# Side-chain swaps in a minibinder against a bacterial PIN domain protein

The starting design is a 65-residue helical minibinder that lays its third helix against a bacterial PIN domain-containing protein.

Target sequence: MRLLLDTVILIYAVESPERLSKRAIAALENPENILELSAVSLSEIAIKTALGKLKVSAALARQAVEDLDIRILPYTAGHAFHLFDLPLHHSDPFDRQIIAQAMHERIPIVTCDEKFSLYNGIKLVW

Starting design: NEAEEELTPEQRREFRRRRREARRLIRRIREHGEEAVADVFEEARREPNGKARRYFMFFLWRALR

The two are predicted to dock like this:
Amino acid sequence: MRLLLDTVILIYAVESPERLSKRAIAALENPENILELSAVSLSEIAIKTALGKLKVSAALARQAVEDLDIRILPYTAGHAFHLFDLPLHHSDPFDRQIIAQAMHERIPIVTCDEKFSLYNGIKLVW
Amino acid sequence: NEAEEELTPEQRREFRRRRREARRLIRRIREHGEEAVADVFEEARREPNGKARRYFMFFLWRALR
Repeated sequence: MRLLLDTVILIYAVESPERLSKRAIAALENPENILELSAVSLSEIAIKTALGKLKVSAALARQAVEDLDIRILPYTAGHAFHLFDLPLHHSDPFDRQIIAQAMHERIPIVTCDEKFSLYNGIKLVW
Repeated sequence: NEAEEELTPEQRREFRRRRREARRLIRRIREHGEEAVADVFEEARREPNGKARRYFMFFLWRALR
């Protein structure tokens, strides 16, 4: 099945894999799953690294994507239009864009963030 | 594990084979110390099968933590 990774899941996998749940690890390791990362997640990493909130270089991000056999999911106008109808349960604009993508594509999100459970019609893996 | 229950017999054999190879990589680090870590990760990264490479990376990260 297709799995969309929340940004922090990529960071945990690279820096702190012990913070991943047993279910998340099983899902990520399963060869039948296609792992996807939003282009929005790459932007989030770049912006937060520039602000000093993360320390993830472009080279490290590329390496992680390759190591984990991750497919990048482009952020499209269709995803953006879905965001217009997304309830405002939290304010993080990167999270809201990723949630809108997952709802539009009808794919589960791997995430440890309980706030994602507030959105109807999205399947979570943790 | 739910993932293992969904695999065909051939897929399970391949999964066990990859696990044995990952353990071999870890043994090399245990035998030669921290100097071998970079070389072992580079060998894992050279695995052409993306699914196997992903498995090796997770296995190595967990075992060295």

On that helix, Phe58 and Trp61 cover a hydrophobic patch that includes target Ala13, Val14, Leu28 and Leu68. Binder Lys51, Arg53 and Arg54 hydrogen-bond to the target's backbone, while binder Arg45 and Arg62 form salt bridges with target Asp67 and Glu29, respectively. All structures and changes in binding described here come from computation, not experiment.

Each mutant is made from, and compared with, the working design, meaning the best design up to that point.

## R45K

Binder Arg45, in helix 2, lies against target Gln63 and Asp67 and pairs with the latter's charge. With lysine in its place, the mutant is predicted to bind worse. It cannot be placed reliably on the target. Since both residues are positive, the shape or reach of arginine's guanidinium group probably matters.

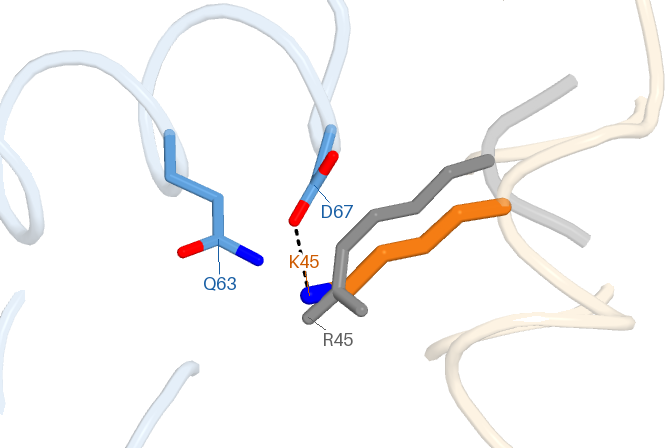
R45K near target Gln63 and Asp67, with the old side chain in gray, the new one in orange and target residues in blue. The close-ups each come from a single predicted structure, whose polar contacts are dashed; the description keeps to bonds found in a majority of the models.

## F59E

Binder Phe59, in helix 3, has no consistent contact with the target. The swap to glutamate is superior by the score and enters the working design. Glu59 touches target Glu29 despite their like charges, so the local contact does not explain the gain. The benefit may be indirect: binder Arg18 now meets target Pro31 and binder Arg54 pairs with target Asp69, although binder Phe58 leaves target Ala13.

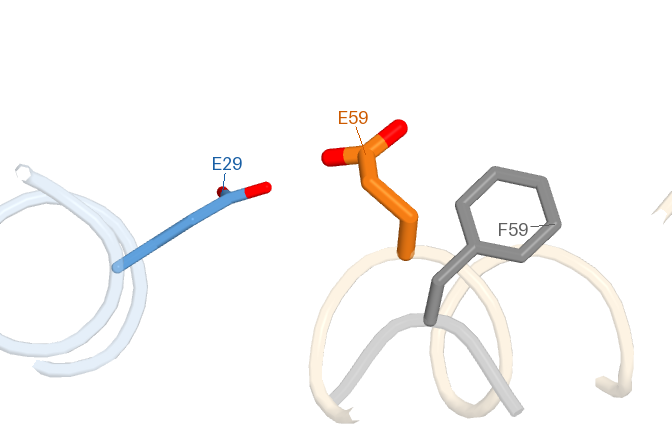
F59E beside target Glu29.

## R54T

Threonine replaces binder Arg54, which hydrogen-bonds to the backbone of target Leu28, Asn30 and Asn33, rests on Leu35 and Leu68, and forms a salt bridge with Asp69. Predicted binding is far worse, and no dependable complex emerges. Threonine is presumably too short to reach those backbone groups, and it has no charge to offer the aspartate.

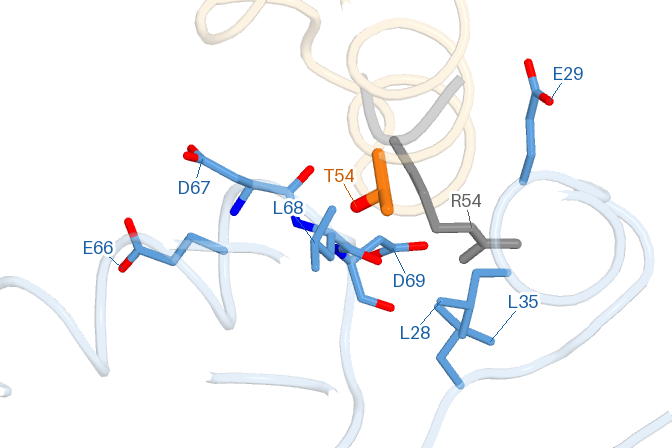
R54T laid onto the earlier design's pose, with target Leu28, Leu35, Leu68 and Asp69 among the residues drawn.

## R53H

Binder Arg53, which bonds to the backbone of target Glu66 and leans on Asp67, becomes histidine. This mutant is far inferior by the score. Its position on the target is uncertain, but a shorter, mostly neutral side chain seems a poor match for this acidic stretch.

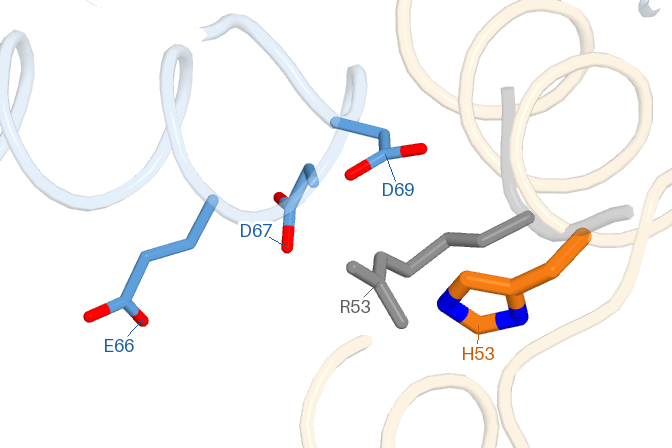
R53H with target Glu66, Asp67 and Asp69.

## R18W

In helix 1, binder Arg18 touches Pro31 in a target loop. The tryptophan mutant is predicted to bind better, and the working design becomes F59E/R18W. Trp18 keeps the proline contact, plausibly improving it because a flat aromatic face suits a proline ring. Elsewhere, binder Gln11 gains a hydrogen bond to target Glu32, and the salt bridge with target Asp69 passes from binder Arg54 to Arg53.

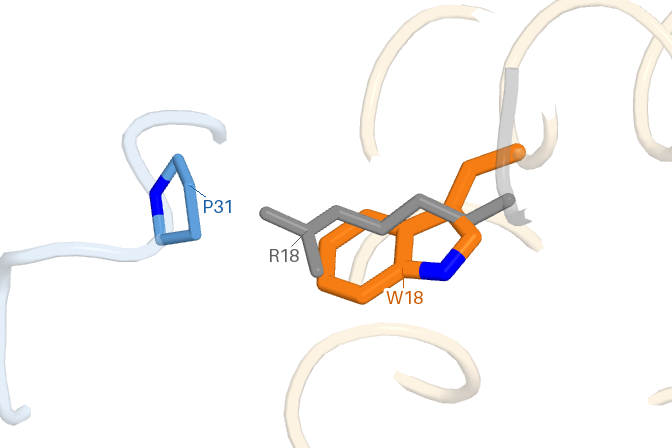
R18W next to target Pro31.

## R54Y

This swap puts tyrosine at binder Arg54, which still bonds to the backbone of target Leu28, Asn30 and Asn33 and contacts Leu35 and Leu68. By the score, the result is far inferior. The model finds no trustworthy arrangement for the pair. Taken with threonine, this suggests that the site needs arginine's charge and spread of hydrogen-bond donors, which bulk cannot replace.

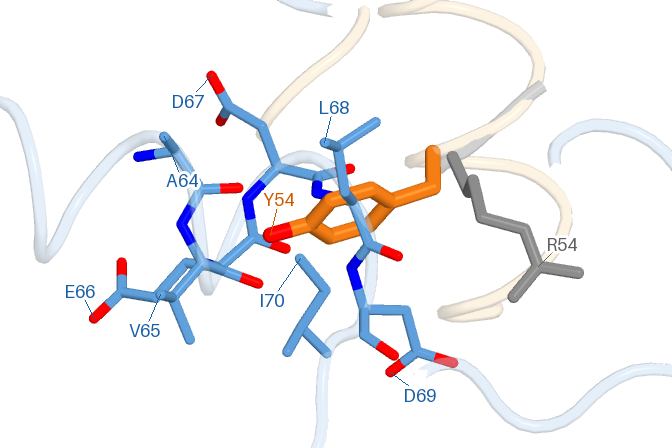
R54Y superimposed on the earlier design's pose, alongside target Ala64 through Ile70.

## W18G

Binder Trp18, resting on target Pro31, is reduced to glycine. The mutant is predicted to bind worse. Position 18 no longer holds a contact, and the bond from binder Gln11 to target Glu32 disappears. Uncovering the proline is a likely cost, and glycine may also loosen helix 1.

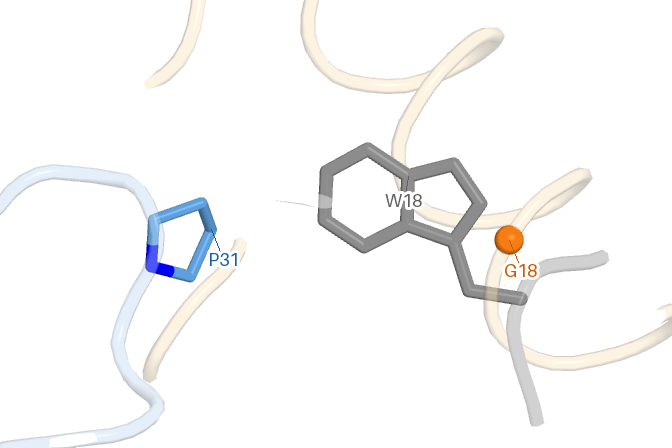
W18G and target Pro31.

## G50H

Binder Gly50, in helix 3, only grazes target Asp69. Histidine here is inferior by the score. The larger residue still makes little contact with the aspartate, while binder Lys51 gains a salt bridge to target Glu32 but loses its bond to the backbone of Pro31. The added bulk may disturb its neighbours without contributing much itself.

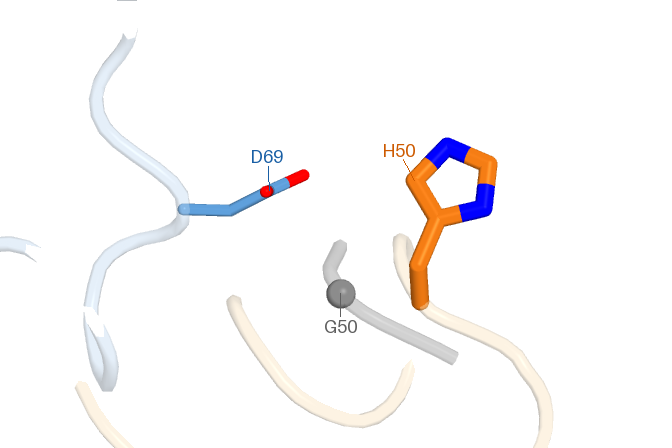
G50H near target Asp69.

## K51R

Arginine replaces binder Lys51, which lies against target Pro31 and hydrogen-bonds to its backbone. Binding is predicted to be worse. Arg51 keeps both interactions and forms a salt bridge with target Asp69, but binder Arg53 loses its own bridge to that residue. The two arginines may compete for one partner.

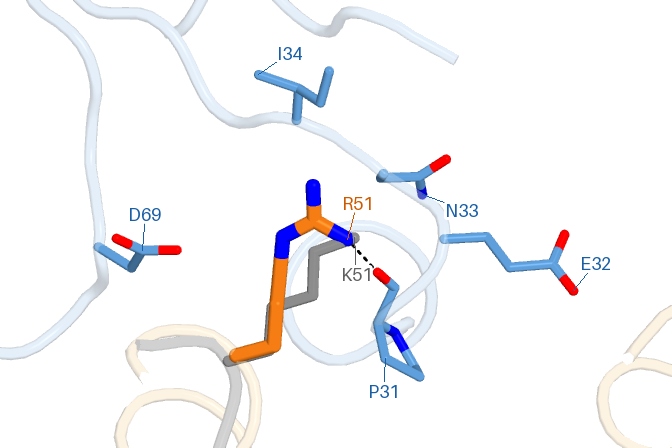
K51R with target Pro31 through Ile34 and Asp69.

## W61K

Binder Trp61 spans target Ala13, Val14, Asp67 and Leu68. Swapping it for lysine gives a mutant that is inferior by the score. Lys61 bonds to the backbone of target Val14 and touches Pro17, but these contacts apparently do not make up for a broad ring over a mostly nonpolar surface.

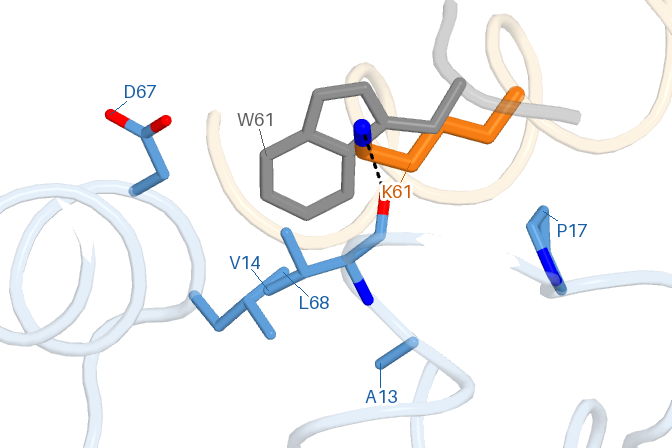
W61K among target Ala13, Val14, Pro17, Asp67 and Leu68.

## Y55K

Binder Tyr55, in helix 3, sits against target Glu29. With lysine there, the design is predicted to bind worse. Lys55 does form a salt bridge with the glutamate, while binder Phe58 loses touch with target Ala13 and Leu20. Ion pairs at a surface compete with water, so this one may be worth less than the tyrosine's packing.

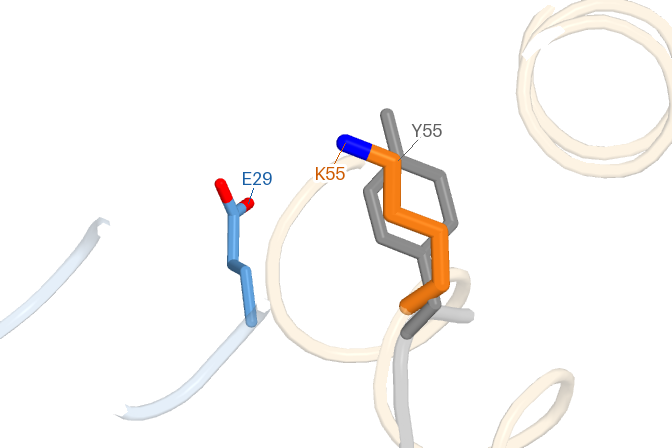
Y55K beside target Glu29.

## M57I

Isoleucine takes the place of binder Met57, a helix 3 residue in contact with target Asp67. The score puts this mutant below the working design. Ile57 retains the contact, but links from binder Gln11 to target Glu32 and from binder Phe58 to target Ala13 are lost. A stiff, β-branched side chain may fit this helical position less easily than flexible methionine.

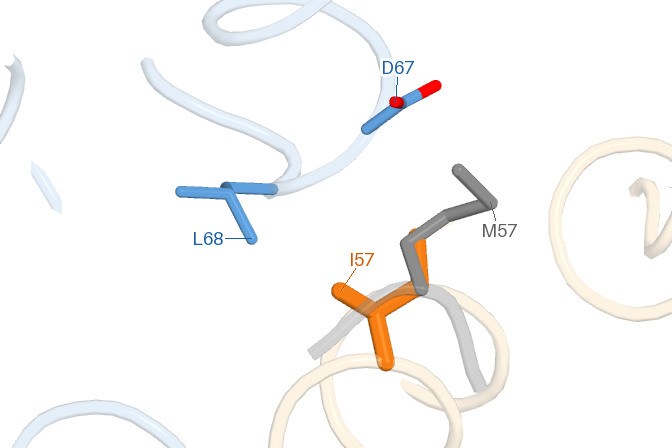
M57I with target Asp67 and Leu68.

## R45T

Binder Arg45, which contacts target Gln63 and forms a salt bridge with Asp67, is changed to threonine. The mutant is predicted to bind far worse. As with lysine, its placement is unreliable. Threonine gives up both length and charge, which could explain the larger penalty, although the two swaps are made in different working designs.

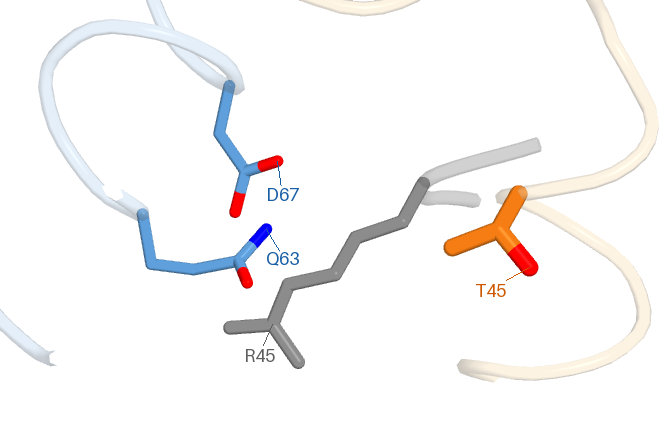
R45T near target Gln63 and Asp67.

## W61A

Alanine removes the ring with which binder Trp61 covers target Ala13, Val14, Asp67 and Leu68. The swap is inferior by the score. Ala61 reaches only target Pro17, and binder Arg65 loses a hydrogen bond to the backbone of target Glu15. Like lysine, alanine points to a need for a large nonpolar surface here.

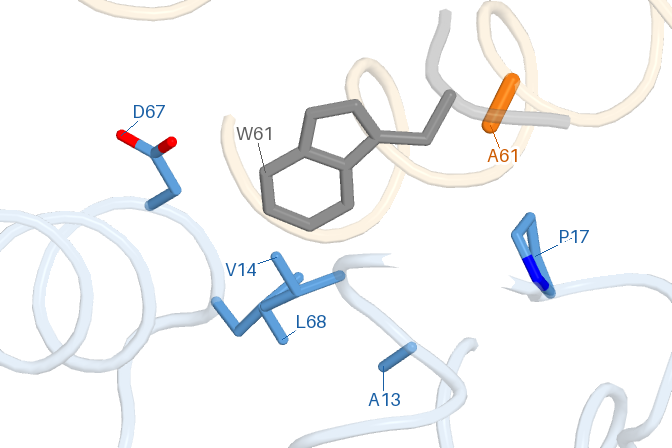
W61A among target Ala13, Val14, Pro17, Asp67 and Leu68.

## Y55F

Binder Tyr55, lying on target Glu29, loses its hydroxyl to become phenylalanine. The prediction is for worse binding. Phe55 meets the same glutamate and nothing else changes, so the contacts offer no explanation. The hydroxyl may simply suit these polar surroundings.

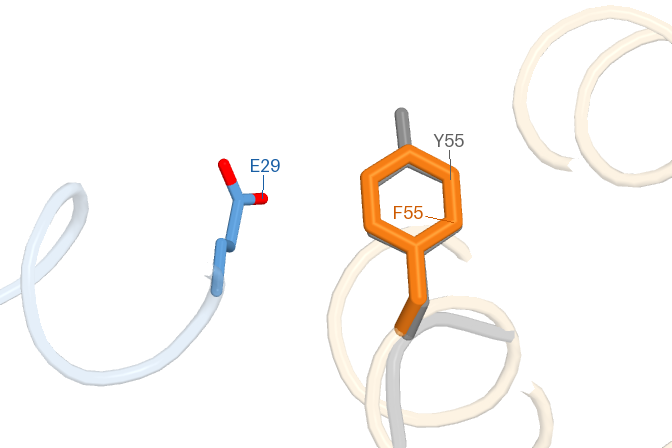
Y55F next to target Glu29.

## R62K

Binder Arg62, late in helix 3, touches target Pro17 and Ile25 and pairs with Glu29. The lysine mutant is about level by the score, and the working design keeps arginine. Lys62 preserves the salt bridge and the Ile25 contact, suggesting that a long, positive side chain of either kind is enough.

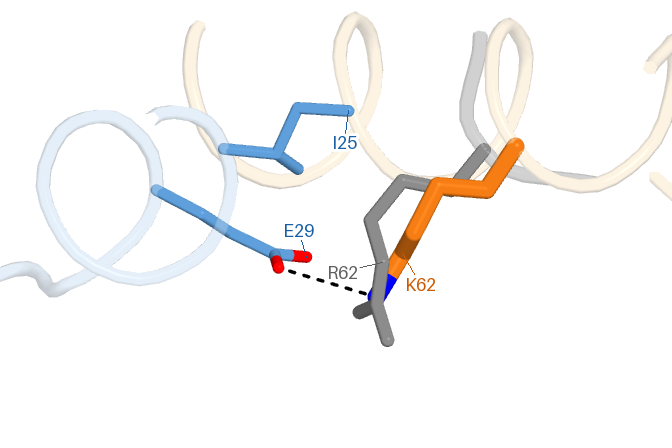
R62K with target Ile25 and Glu29, the old binder laid onto the new pose.

## Y55N

Asparagine replaces binder Tyr55, whose side chain rests on target Glu29. This mutant is far inferior by the score. Asn55 makes no lasting target contact, whereas lysine and phenylalanine both reach the glutamate and cost less. Short reach, perhaps with asparagine's low helix propensity, is the likely reason.

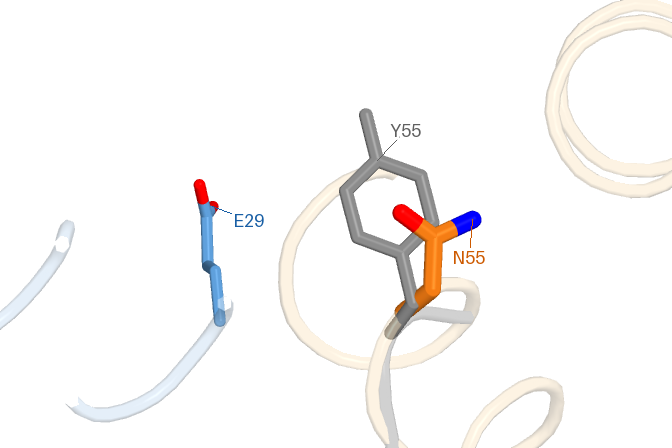
Y55N and target Glu29.

## F58L

Binder Phe58 contacts target Ala13, Leu20, Ile25, Leu28 and Glu29. The leucine mutant is predicted to bind better and becomes the working design. Leu58 keeps target Leu28 and Glu29, adds Leu68 and gives up the rest. The extent of contact does not account for the gain, but leucine may fit more comfortably between the two target leucines.

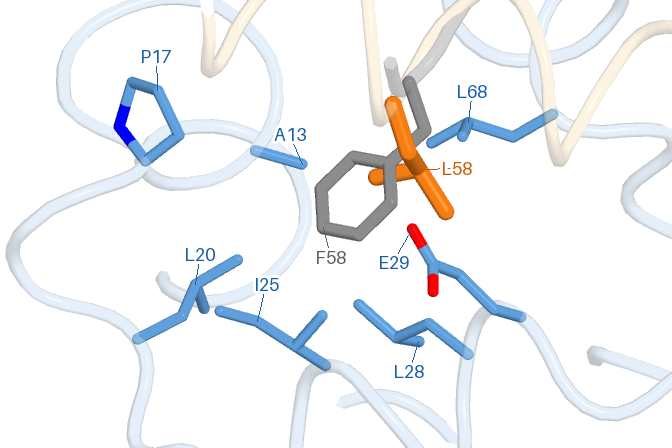
F58L amid target Ala13, Pro17, Leu20, Ile25, Leu28, Glu29 and Leu68.

## R18W/F58L/F59E

The best design overall carries R18W/F58L/F59E. It is predicted to bind far better than the starting design, and its interface is modelled with confidence.

Final design: NEAEEELTPEQRREFRRWRREARRLIRRIREHGEEAVADVFEEARREPNGKARRYFMLELWRALR

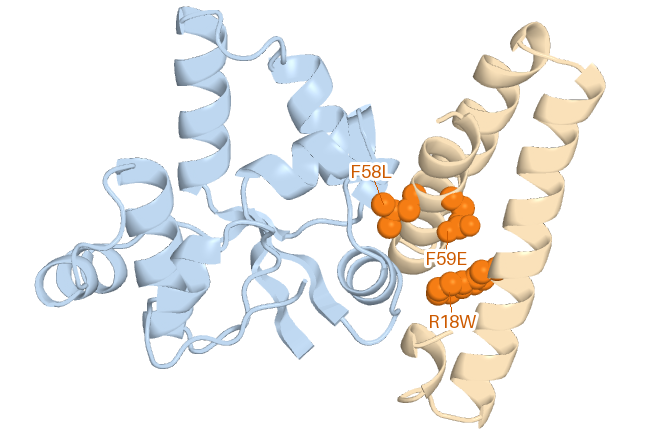
The whole final complex, with the target in pale blue, the binder in pale orange and the side chains of R18W/F58L/F59E as orange spheres.

Against this target, the predictions favor a binder that surrounds a hydrophobic contact with long, positive side chains. The largest penalties suggest keeping arginine at binder positions 45, 53 and 54, where it engages target Asp67 and the backbone of Glu66, Leu28, Asn30 and Asn33. Binder position 51 prefers lysine to arginine, while position 62 accepts either opposite target Glu29.

For packing, the predictions favor binder Trp61 and Leu58 over the nonpolar patch, binder Trp18 on target Pro31, binder Tyr55 on target Glu29 and binder Met57 on target Asp67. Glutamate is preferred to phenylalanine at binder position 59, for reasons that remain unclear. Changes to avoid include shortening the key arginines, removing the rings at binder positions 18, 55 and 61, and putting histidine at binder Gly50. A new salt bridge or hydrogen bond does not by itself improve predicted binding, particularly when it displaces an existing interaction.